The target is a plasmid stabilization protein from Alphaproteobacteria: MKIVFLEATTRDILWFRYYYRSVFPEGSAKAAAHLKGIQRTLAANPYAGHKSEACENVRELSITRTPFTLIYRVAPTRIEVLRLWDTRQGNGF

The starting binder is a 124-residue nanobody (VHH): EVQLVESGGGLVQPGGSLRLSCAASGFSLLSPYAIGWVRRAPGKGEELVARIQPLFEDTSYADSVKGRFTISADISKNTAYLQMNSLRVEDTAVYYCARGESTFGFSIDDVDYWGQGTLVTVSS

Folding the sequences together gives this model.
């Protein structure tokens, strides 16, 4: 099952890039590897994230050793990422 | 409407260089979409040559072109490029620019928009 970041995630991804270039560069290699590995994790187990308390049919998967969480839903033929959320910003989705 | 317009194809001698351009409209390259170059040689299937994911600054190449081709994007011009160096006769093909929905890969089955193609001929 393919993973699709929806266009609304553009600003989230730009923040992720800025964070690992300017704020915590020591973590960038591991974070990039984990983010690129998300496809394999969700393709093999689309329901690996837990159900969101905020939205029906939305799931949350924390990215190990980062402050980021994928906010996503499972559509019939694809996994749709709604947010790449920095949890230190509170509930904004 | 989303459009991809290729240019820069032509006739070149073996060992030569060309730069292909893919001007995008109807969406921004600063987005989660991947942009790929796919080529089709006469009597052969489609081959993904190179792809770029501009937001993740991620690129990949077919083994047949590694070290010779470079994909890049200029966000301010909303244009992707394929720099092709050390060209060989087997690089002769129609080259298509394509937009892929998958963020961390590029499969021809995931292409939602294709350009019309630009012909590259490598011949003495």
């Amino acid at each position: 099952m393919k993973i699709v970041f929806l266009e609304a995630t553009t600003r989230d991804i730009l923040w992720f890039r800025y964070y690992y270039r300017s704020v915590f560069p020591e973590g960038s290699a591991k974070a990039a590897a984990h983010l690129k590995g998300i496809q394999r994790t969700l393709a093999a187990n689309p329901y690996a994230g837990h159900k969101s308390e905020a939205c029906e049919n939305v799931r949350e998967l924390s990215i190990t050793r980062t402050p980021f969480t994928l906010i996503y839903r499972v559509a019939p033929t694809r996994i749709e990422v709604l947010r790449l959320w920095d949890t230190r910003q509170g509930n904004g989705f | 409407e989303v459009q991809l317009v290729e240019s820069g194809g032509g006739l070149v001698q073996p060992g030569g260089s060309l730069r292909l351009s893919c001007a995008a409209s109807g969406f921004s390259l600063l987005s989660p979409y991947a942009i790929g170059w796919v080529r089709r040689a006469p009597g052969k299937g489609e081959e993904l040559v190179a792809r770029i994911q501009p937001l993740f600054e991620d690129t990949s190449y077919a083994d047949s072109v590694k070290g010779r081709f470079t994909i890049s994007a200029d966000i301010s011009k909303n244009t992707a490029y394929l720099q092709m160096n050390s060209l060989r006769v087997e690089d002769t093909a129609v080259y298509y620019c394509a937009r892929g929905e998958s963020t961390f890969g590029f499969s021809i089955d995931d292409v939602d928009y294709w350009g019309q193609g630009t012909l590259v001929t490598v011949s003495s």

The site has a helical part and a strand part. Binder CDR2 lies against the helices, meeting the target's hydrophobic I13, L14 and L35 and its basic R17, R21 and K36. CDR3 runs along the target's N-terminal stretch, K2 to F5, while CDR1 touches target F5, E7 and L14. Numbering is sequential along each chain and follows no antibody scheme.

None of these binders has been made or assayed, so all structures and outcomes are predictions. Each mutant is built on and compared with the template, the best design so far, which is initially the starting binder.

G105E, in CDR3, has a neutral predicted effect and is not kept. Neither the glycine nor the glutamate makes lasting contact with the target, so the added charge finds no partner in this model.

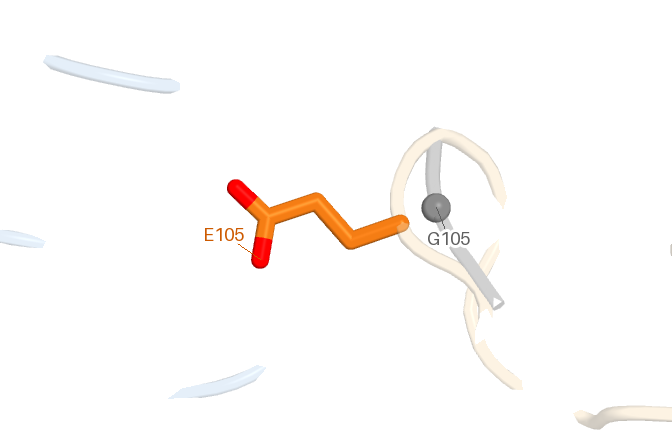
G105E, with no target residue near enough to draw; close-ups show the old side chain in gray, the new in orange and any target residues in blue. Throughout, dashed lines are the polar contacts of just the one model drawn; some don't hold up in repeat predictions, and the text doesn't count them.

The CDR3 pair S107G and I108L comes out level with the template, which stays. Neither position engages the target steadily before or after mutation, which may explain why removing a hydroxyl and reshaping an aliphatic side chain matter little.

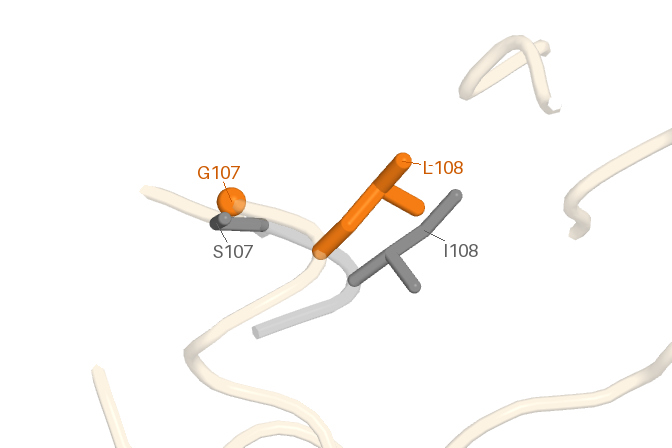
S107G and I108L, with no target residue in range.

L55R in CDR2 with F104S in CDR3 comes out far behind in the prediction. In the template, L55 rests on target T10, I13 and L14, and F104 on target F5, L35, K36 and Q39. The mutant cannot be placed reliably. Making two hydrophobic anchors polar is a likely cause, though their shares cannot be separated.

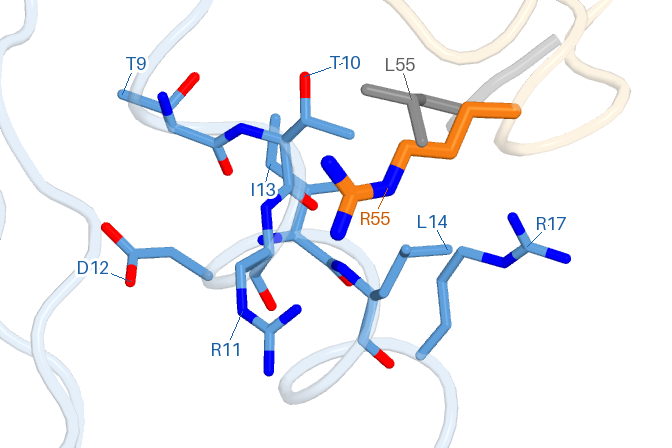
L55R laid onto the template's pose, near target T10, I13, L14 and R17.

For L55Y with the CDR3 mutation E101W, the predicted effect is strongly negative. Tyrosine brings a broad ring to the leucine's helical patch, and tryptophan cannot form the salt bridges that E101 makes with target K2 and R78. Either could be responsible, and no dependable pose emerges to distinguish them.

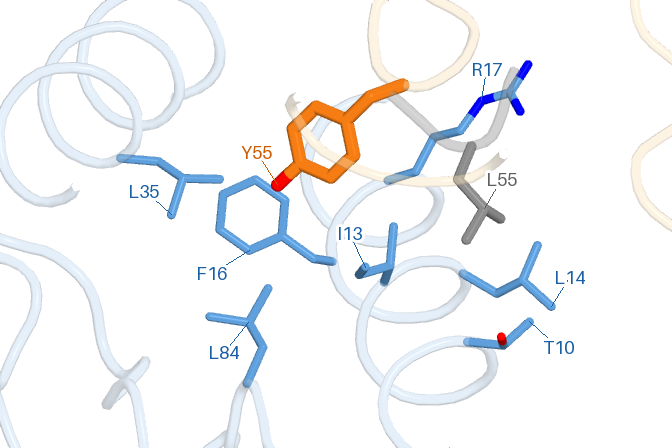
L55Y among target T10, I13, L14 and R17.

V111I leaves the prediction essentially unchanged and is set aside. This CDR3 position has no persistent target contact with either side chain. Binder S102 gains packing against target K2, without evident benefit.

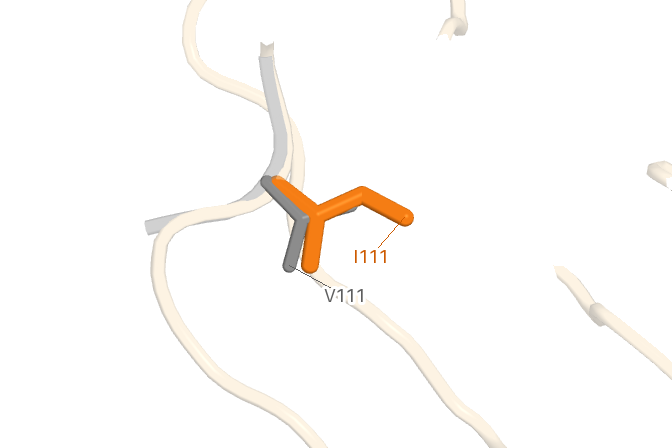
V111I, with no target residue close enough to show.

F104Y comes out even with the template. The phenylalanine contacts target F5, L35, K36 and Q39, whereas the tyrosine lies against I3, Q39, R40 and A43. Binder E101 loses its salt bridge to target K2, and binder T103 its hydrogen bond to the target F5 backbone. The new packing may offset these losses, and the template keeps phenylalanine.

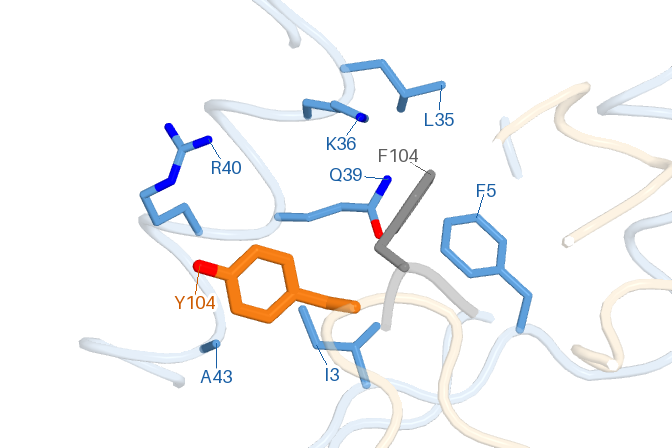
F104Y with target I3, F5, L35, Q39, R40 and A43.

Together, L55Y and F56Y have a negative predicted effect. These CDR2 neighbours normally cover a largely nonpolar surface, with F56 against target F5, I13 and L35. The mutant's placement is uncertain, but two added hydroxyls would plausibly be costly to bury there.

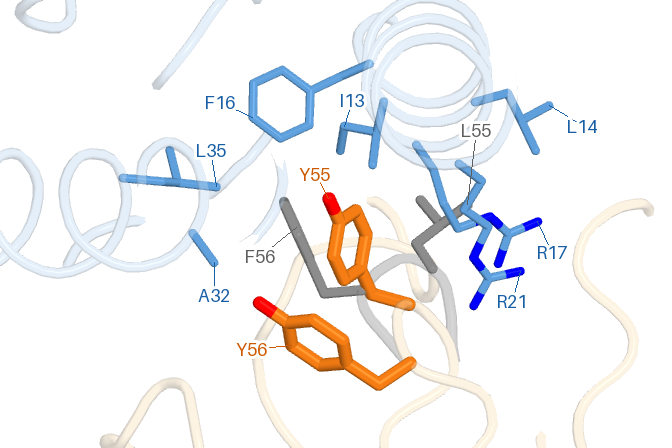
L55Y and F56Y near target I13, L14, R17 and L35.

S31L in CDR1, combined with F104R, falls far behind in the prediction. S31 only grazes target T10 in the template, and the mutant has no reliable pose. Arginine would replace the aromatic packing of F104 with a positive charge near target K36, a plausible penalty, although S31L may also contribute.

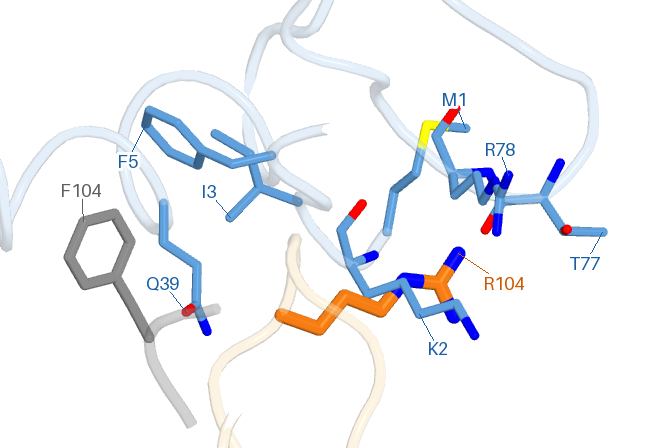
F104R laid onto the template's pose, near target K2, I3, F5 and Q39.

S102A, in CDR3, comes out ahead in the prediction, and this mutant becomes the template. The serine only brushes target K2 and I3, while the alanine packs against K2. Binder E101 gains contact with target V4, and binder T103 gains hydrogen bonds to target Q39 and the I3 backbone. In exchange, E101 loses its salt bridge to K2, and target F5 loses its backbone hydrogen bond from T103 and its packing with binder F104. Removing the hydroxyl appears to let the loop settle differently along the strand.

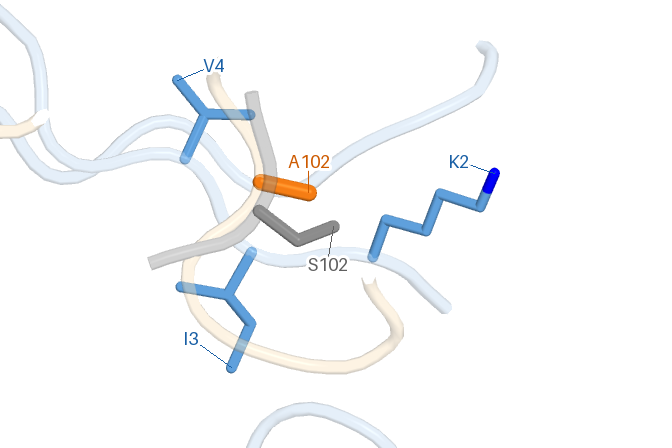
S102A beside target K2, I3 and V4.

L55R alone has a strongly negative predicted effect. The template's leucine covers target T10, I13 and L14, and its backbone hydrogen-bonds to target R17. With arginine, no convincing pose remains. This single mutation is therefore enough to do the damage, probably because a long cation suits neither the hydrophobic patch nor the adjacent R17.

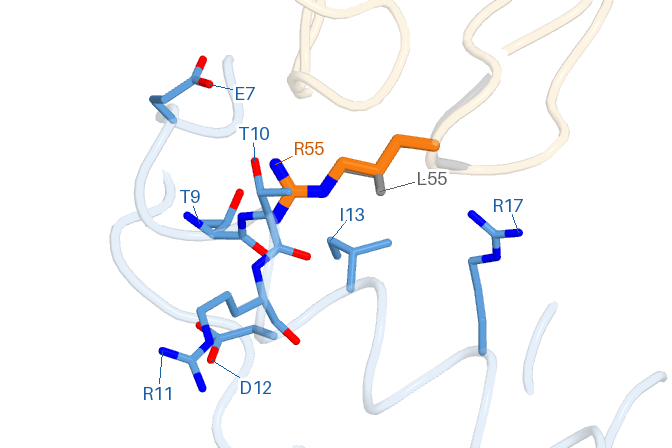
L55R laid onto the template's pose, near target E7, T10, I13 and R17.

The mutant carrying L29I in CDR1 and G105E comes out behind. Position 29 has no steady target contact in either form, and the glutamate gives up the glycine's faint touch on target K2. Binder T103 and F104 both lose backbone hydrogen bonds with target I3, and T103 leaves target F5. Loosened strand pairing may explain the result, but it cannot be assigned to either mutation.

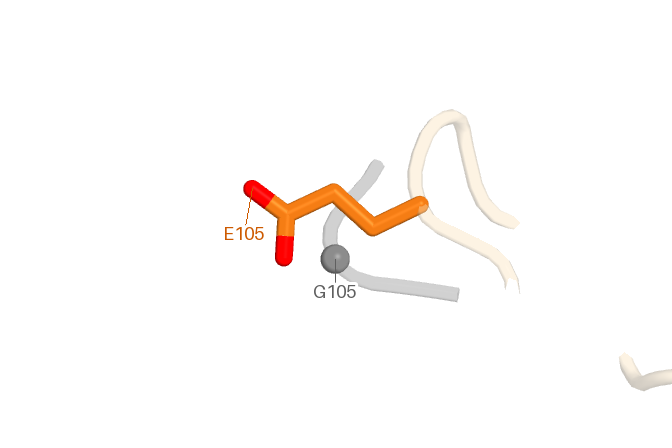
G105E with the old binder laid onto the new pose and no target residue in range.

With F56I, the predicted effect is negative. The ring spans target F5, I13 and L35, but isoleucine reaches only L35, suggesting that hydrophobicity without size is insufficient. Binder L55 and E57 also lose packing on target T10 and R17, respectively. A new hydrogen bond from binder Y33 to target E7 does not make up the difference.

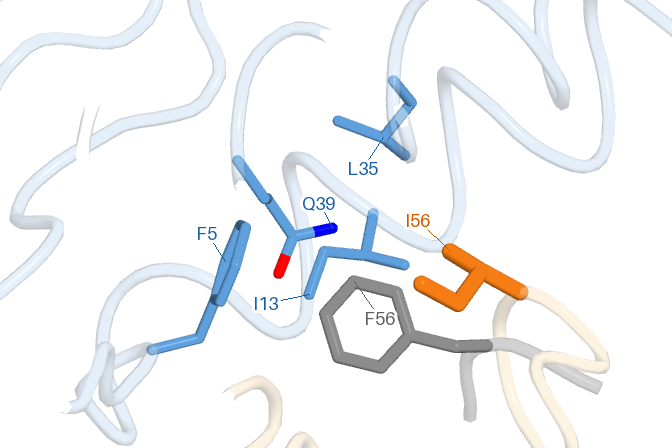
F56I with target F5, I13, L35 and Q39.

D110G, in CDR3, comes out far behind the template. The aspartate lies against target K2 and forms a salt bridge with it, whereas glycine holds no contact and the binder adopts a different pose. The charge pair probably helps position CDR3, and glycine's flexibility may compound its loss.

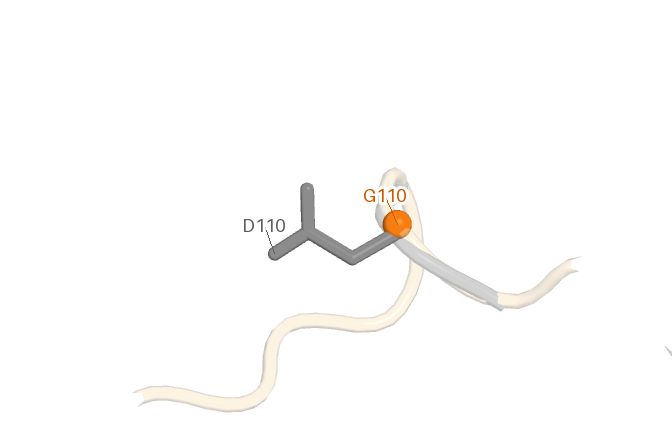
D110G with the old binder laid onto the new pose and no target residue in range.

F56N is negative in the prediction. The small, polar asparagine merely skims target L35 and Q39, abandoning the ring's packing on F5, I13 and L35. As with isoleucine, the side chain seems unable to fill this space.

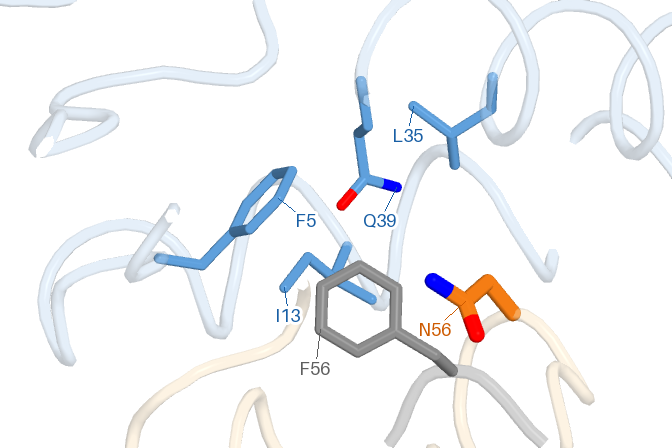
F56N with target F5, I13, L35 and Q39.

The CDR3 mutant T103V comes out behind. Valine preserves threonine's shape and its packing on target F5, but the hydrogen bonds to target I3 and Q39 disappear, including the backbone pairing. Binder F104 gains contact with target K36 while losing its backbone bond to I3 and its packing on I3 and R40. The hydroxyl thus appears to hold this part of the loop against the strand.

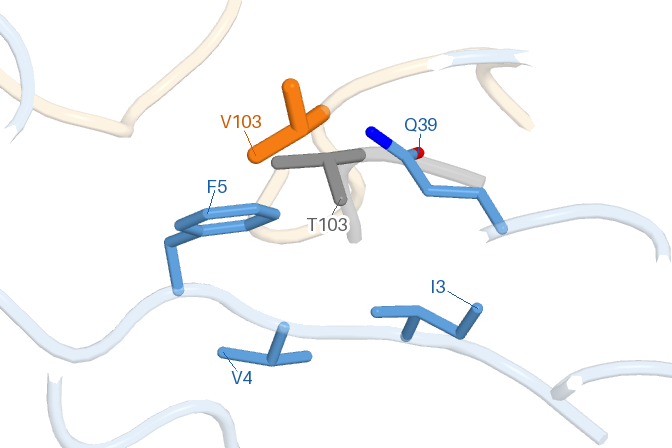
T103V beside target I3, V4, F5 and Q39.

Combining E101P with G105E has a negative predicted effect. Proline keeps the contact with target V4 but forfeits the salt bridge to target R78, and position 105 no longer brushes target K2. Binder T103 also loses its hydrogen bonds to target I3 and its packing on F5. Lost charge, a constrained backbone or the new glutamate could each contribute.

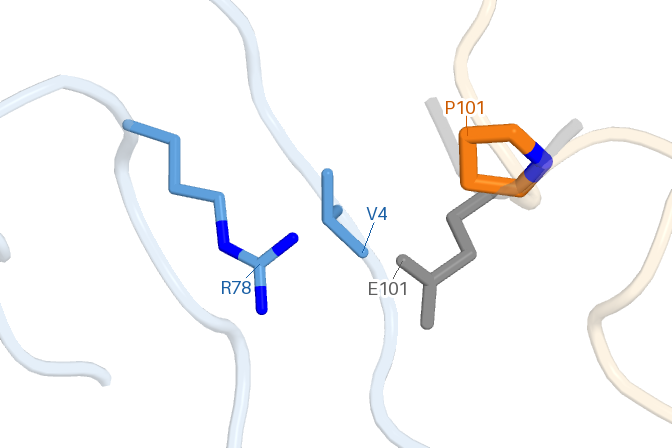
E101P beside target V4 and R78.

D110Q falls behind in the prediction. Glutamine still lies against target K2 but forms no salt bridge, and the pose shifts. Binder E101 leaves target V4, and binder T103 loses hydrogen bonds to target Q39 and the I3 backbone. Taken with the larger setback for glycine, this suggests that both packing and negative charge count here.

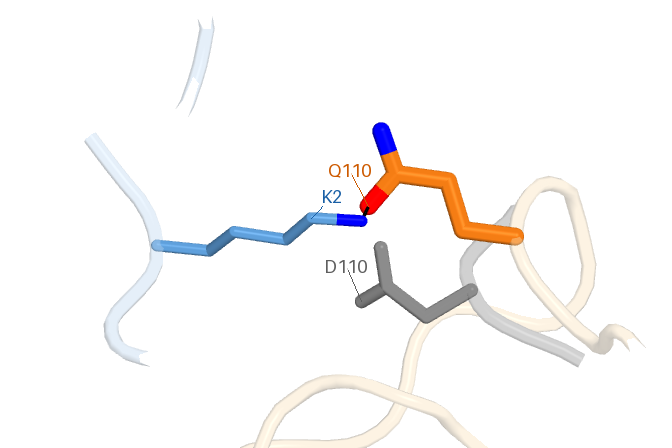
D110Q beside target K2.

For L55Y with S107T, the predicted effect is large and negative. Threonine preserves the hydrogen bond that S107 makes to target K2 in this template. Tyrosine keeps the backbone bond to target R17 but packs only against I13, losing T10 and L14, and binder E57 stops packing on R17. New contacts from binder Y33 to target E7 and binder F56 to target F16 do not compensate. Poor tyrosine fit is the likelier cause, though L55Y is not isolated.

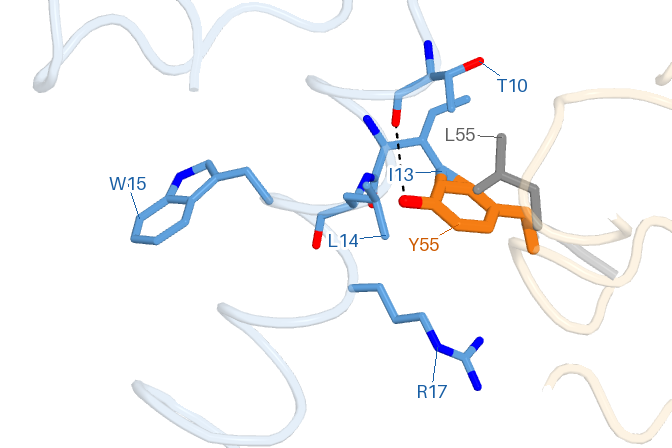
L55Y with target T10, I13, L14 and R17.

Q53L in CDR2 with G105E comes out ahead in the prediction, and both mutations are kept. Position 53 makes no stable target contact either way. Where glycine only grazed target K2, E105 forms backbone hydrogen bonds to K2 and Q39 and packs against Q39. Binder A102 now pairs backbones with target F5, while binder P32 and F104 gain packing on target L6 and F5, respectively. Binder T103 gives up its backbone pairing with I3 and its contacts with F5 and Q39. Since G105E is neutral alone on the starting binder and appears in two losing pairs, the gain may depend on context, with L53 perhaps acting indirectly.

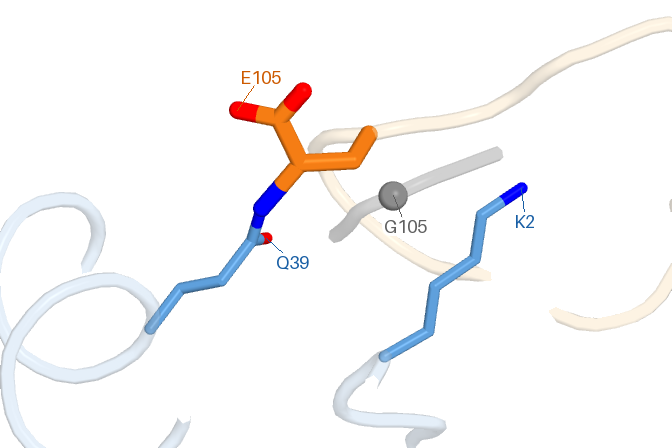
G105E beside target K2 and Q39.

The best design carries Q53L, S102A and G105E, has a confidently modelled interface, and comes out far ahead of the start in the prediction: EVQLVESGGGLVQPGGSLRLSCAASGFSLLSPYAIGWVRRAPGKGEELVARILPLFEDTSYADSVKGRFTISADISKNTAYLQMNSLRVEDTAVYYCARGEATFEFSIDDVDYWGQGTLVTVSS

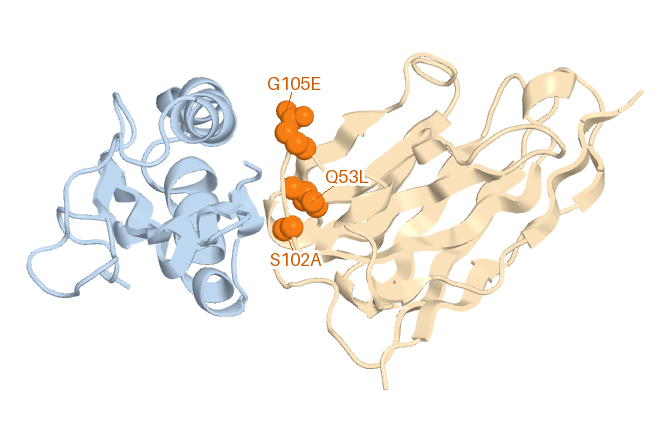
The final complex, with the target pale blue, the binder pale orange and side chains that differ from the start as orange spheres.

On this target's helices, the predictions favor closely fitted hydrophobic side chains: leucine at binder position 55 against T10, I13 and L14, phenylalanine at 56 across F5, I13 and L35, and an aromatic ring at 104. Acidic residues border this core, with binder E101 facing target R78 and binder D110 facing target K2. Binder E57 and D58 likewise pair with the target's helical arginines and K36, although neither is probed by mutation.

Along the strand, the predictions favor a CDR3 that hydrogen-bonds to the target backbone, with alanine at 102, threonine at 103, and glutamate at 105 accompanied by leucine at 53. They disfavor arginine at 55, smaller side chains at 56, loss of the hydroxyl at 103 and loss of the charge at 110. On the evidence of paired mutations only, tyrosine at 55, serine or arginine at 104 and replacement of E101 also look best avoided.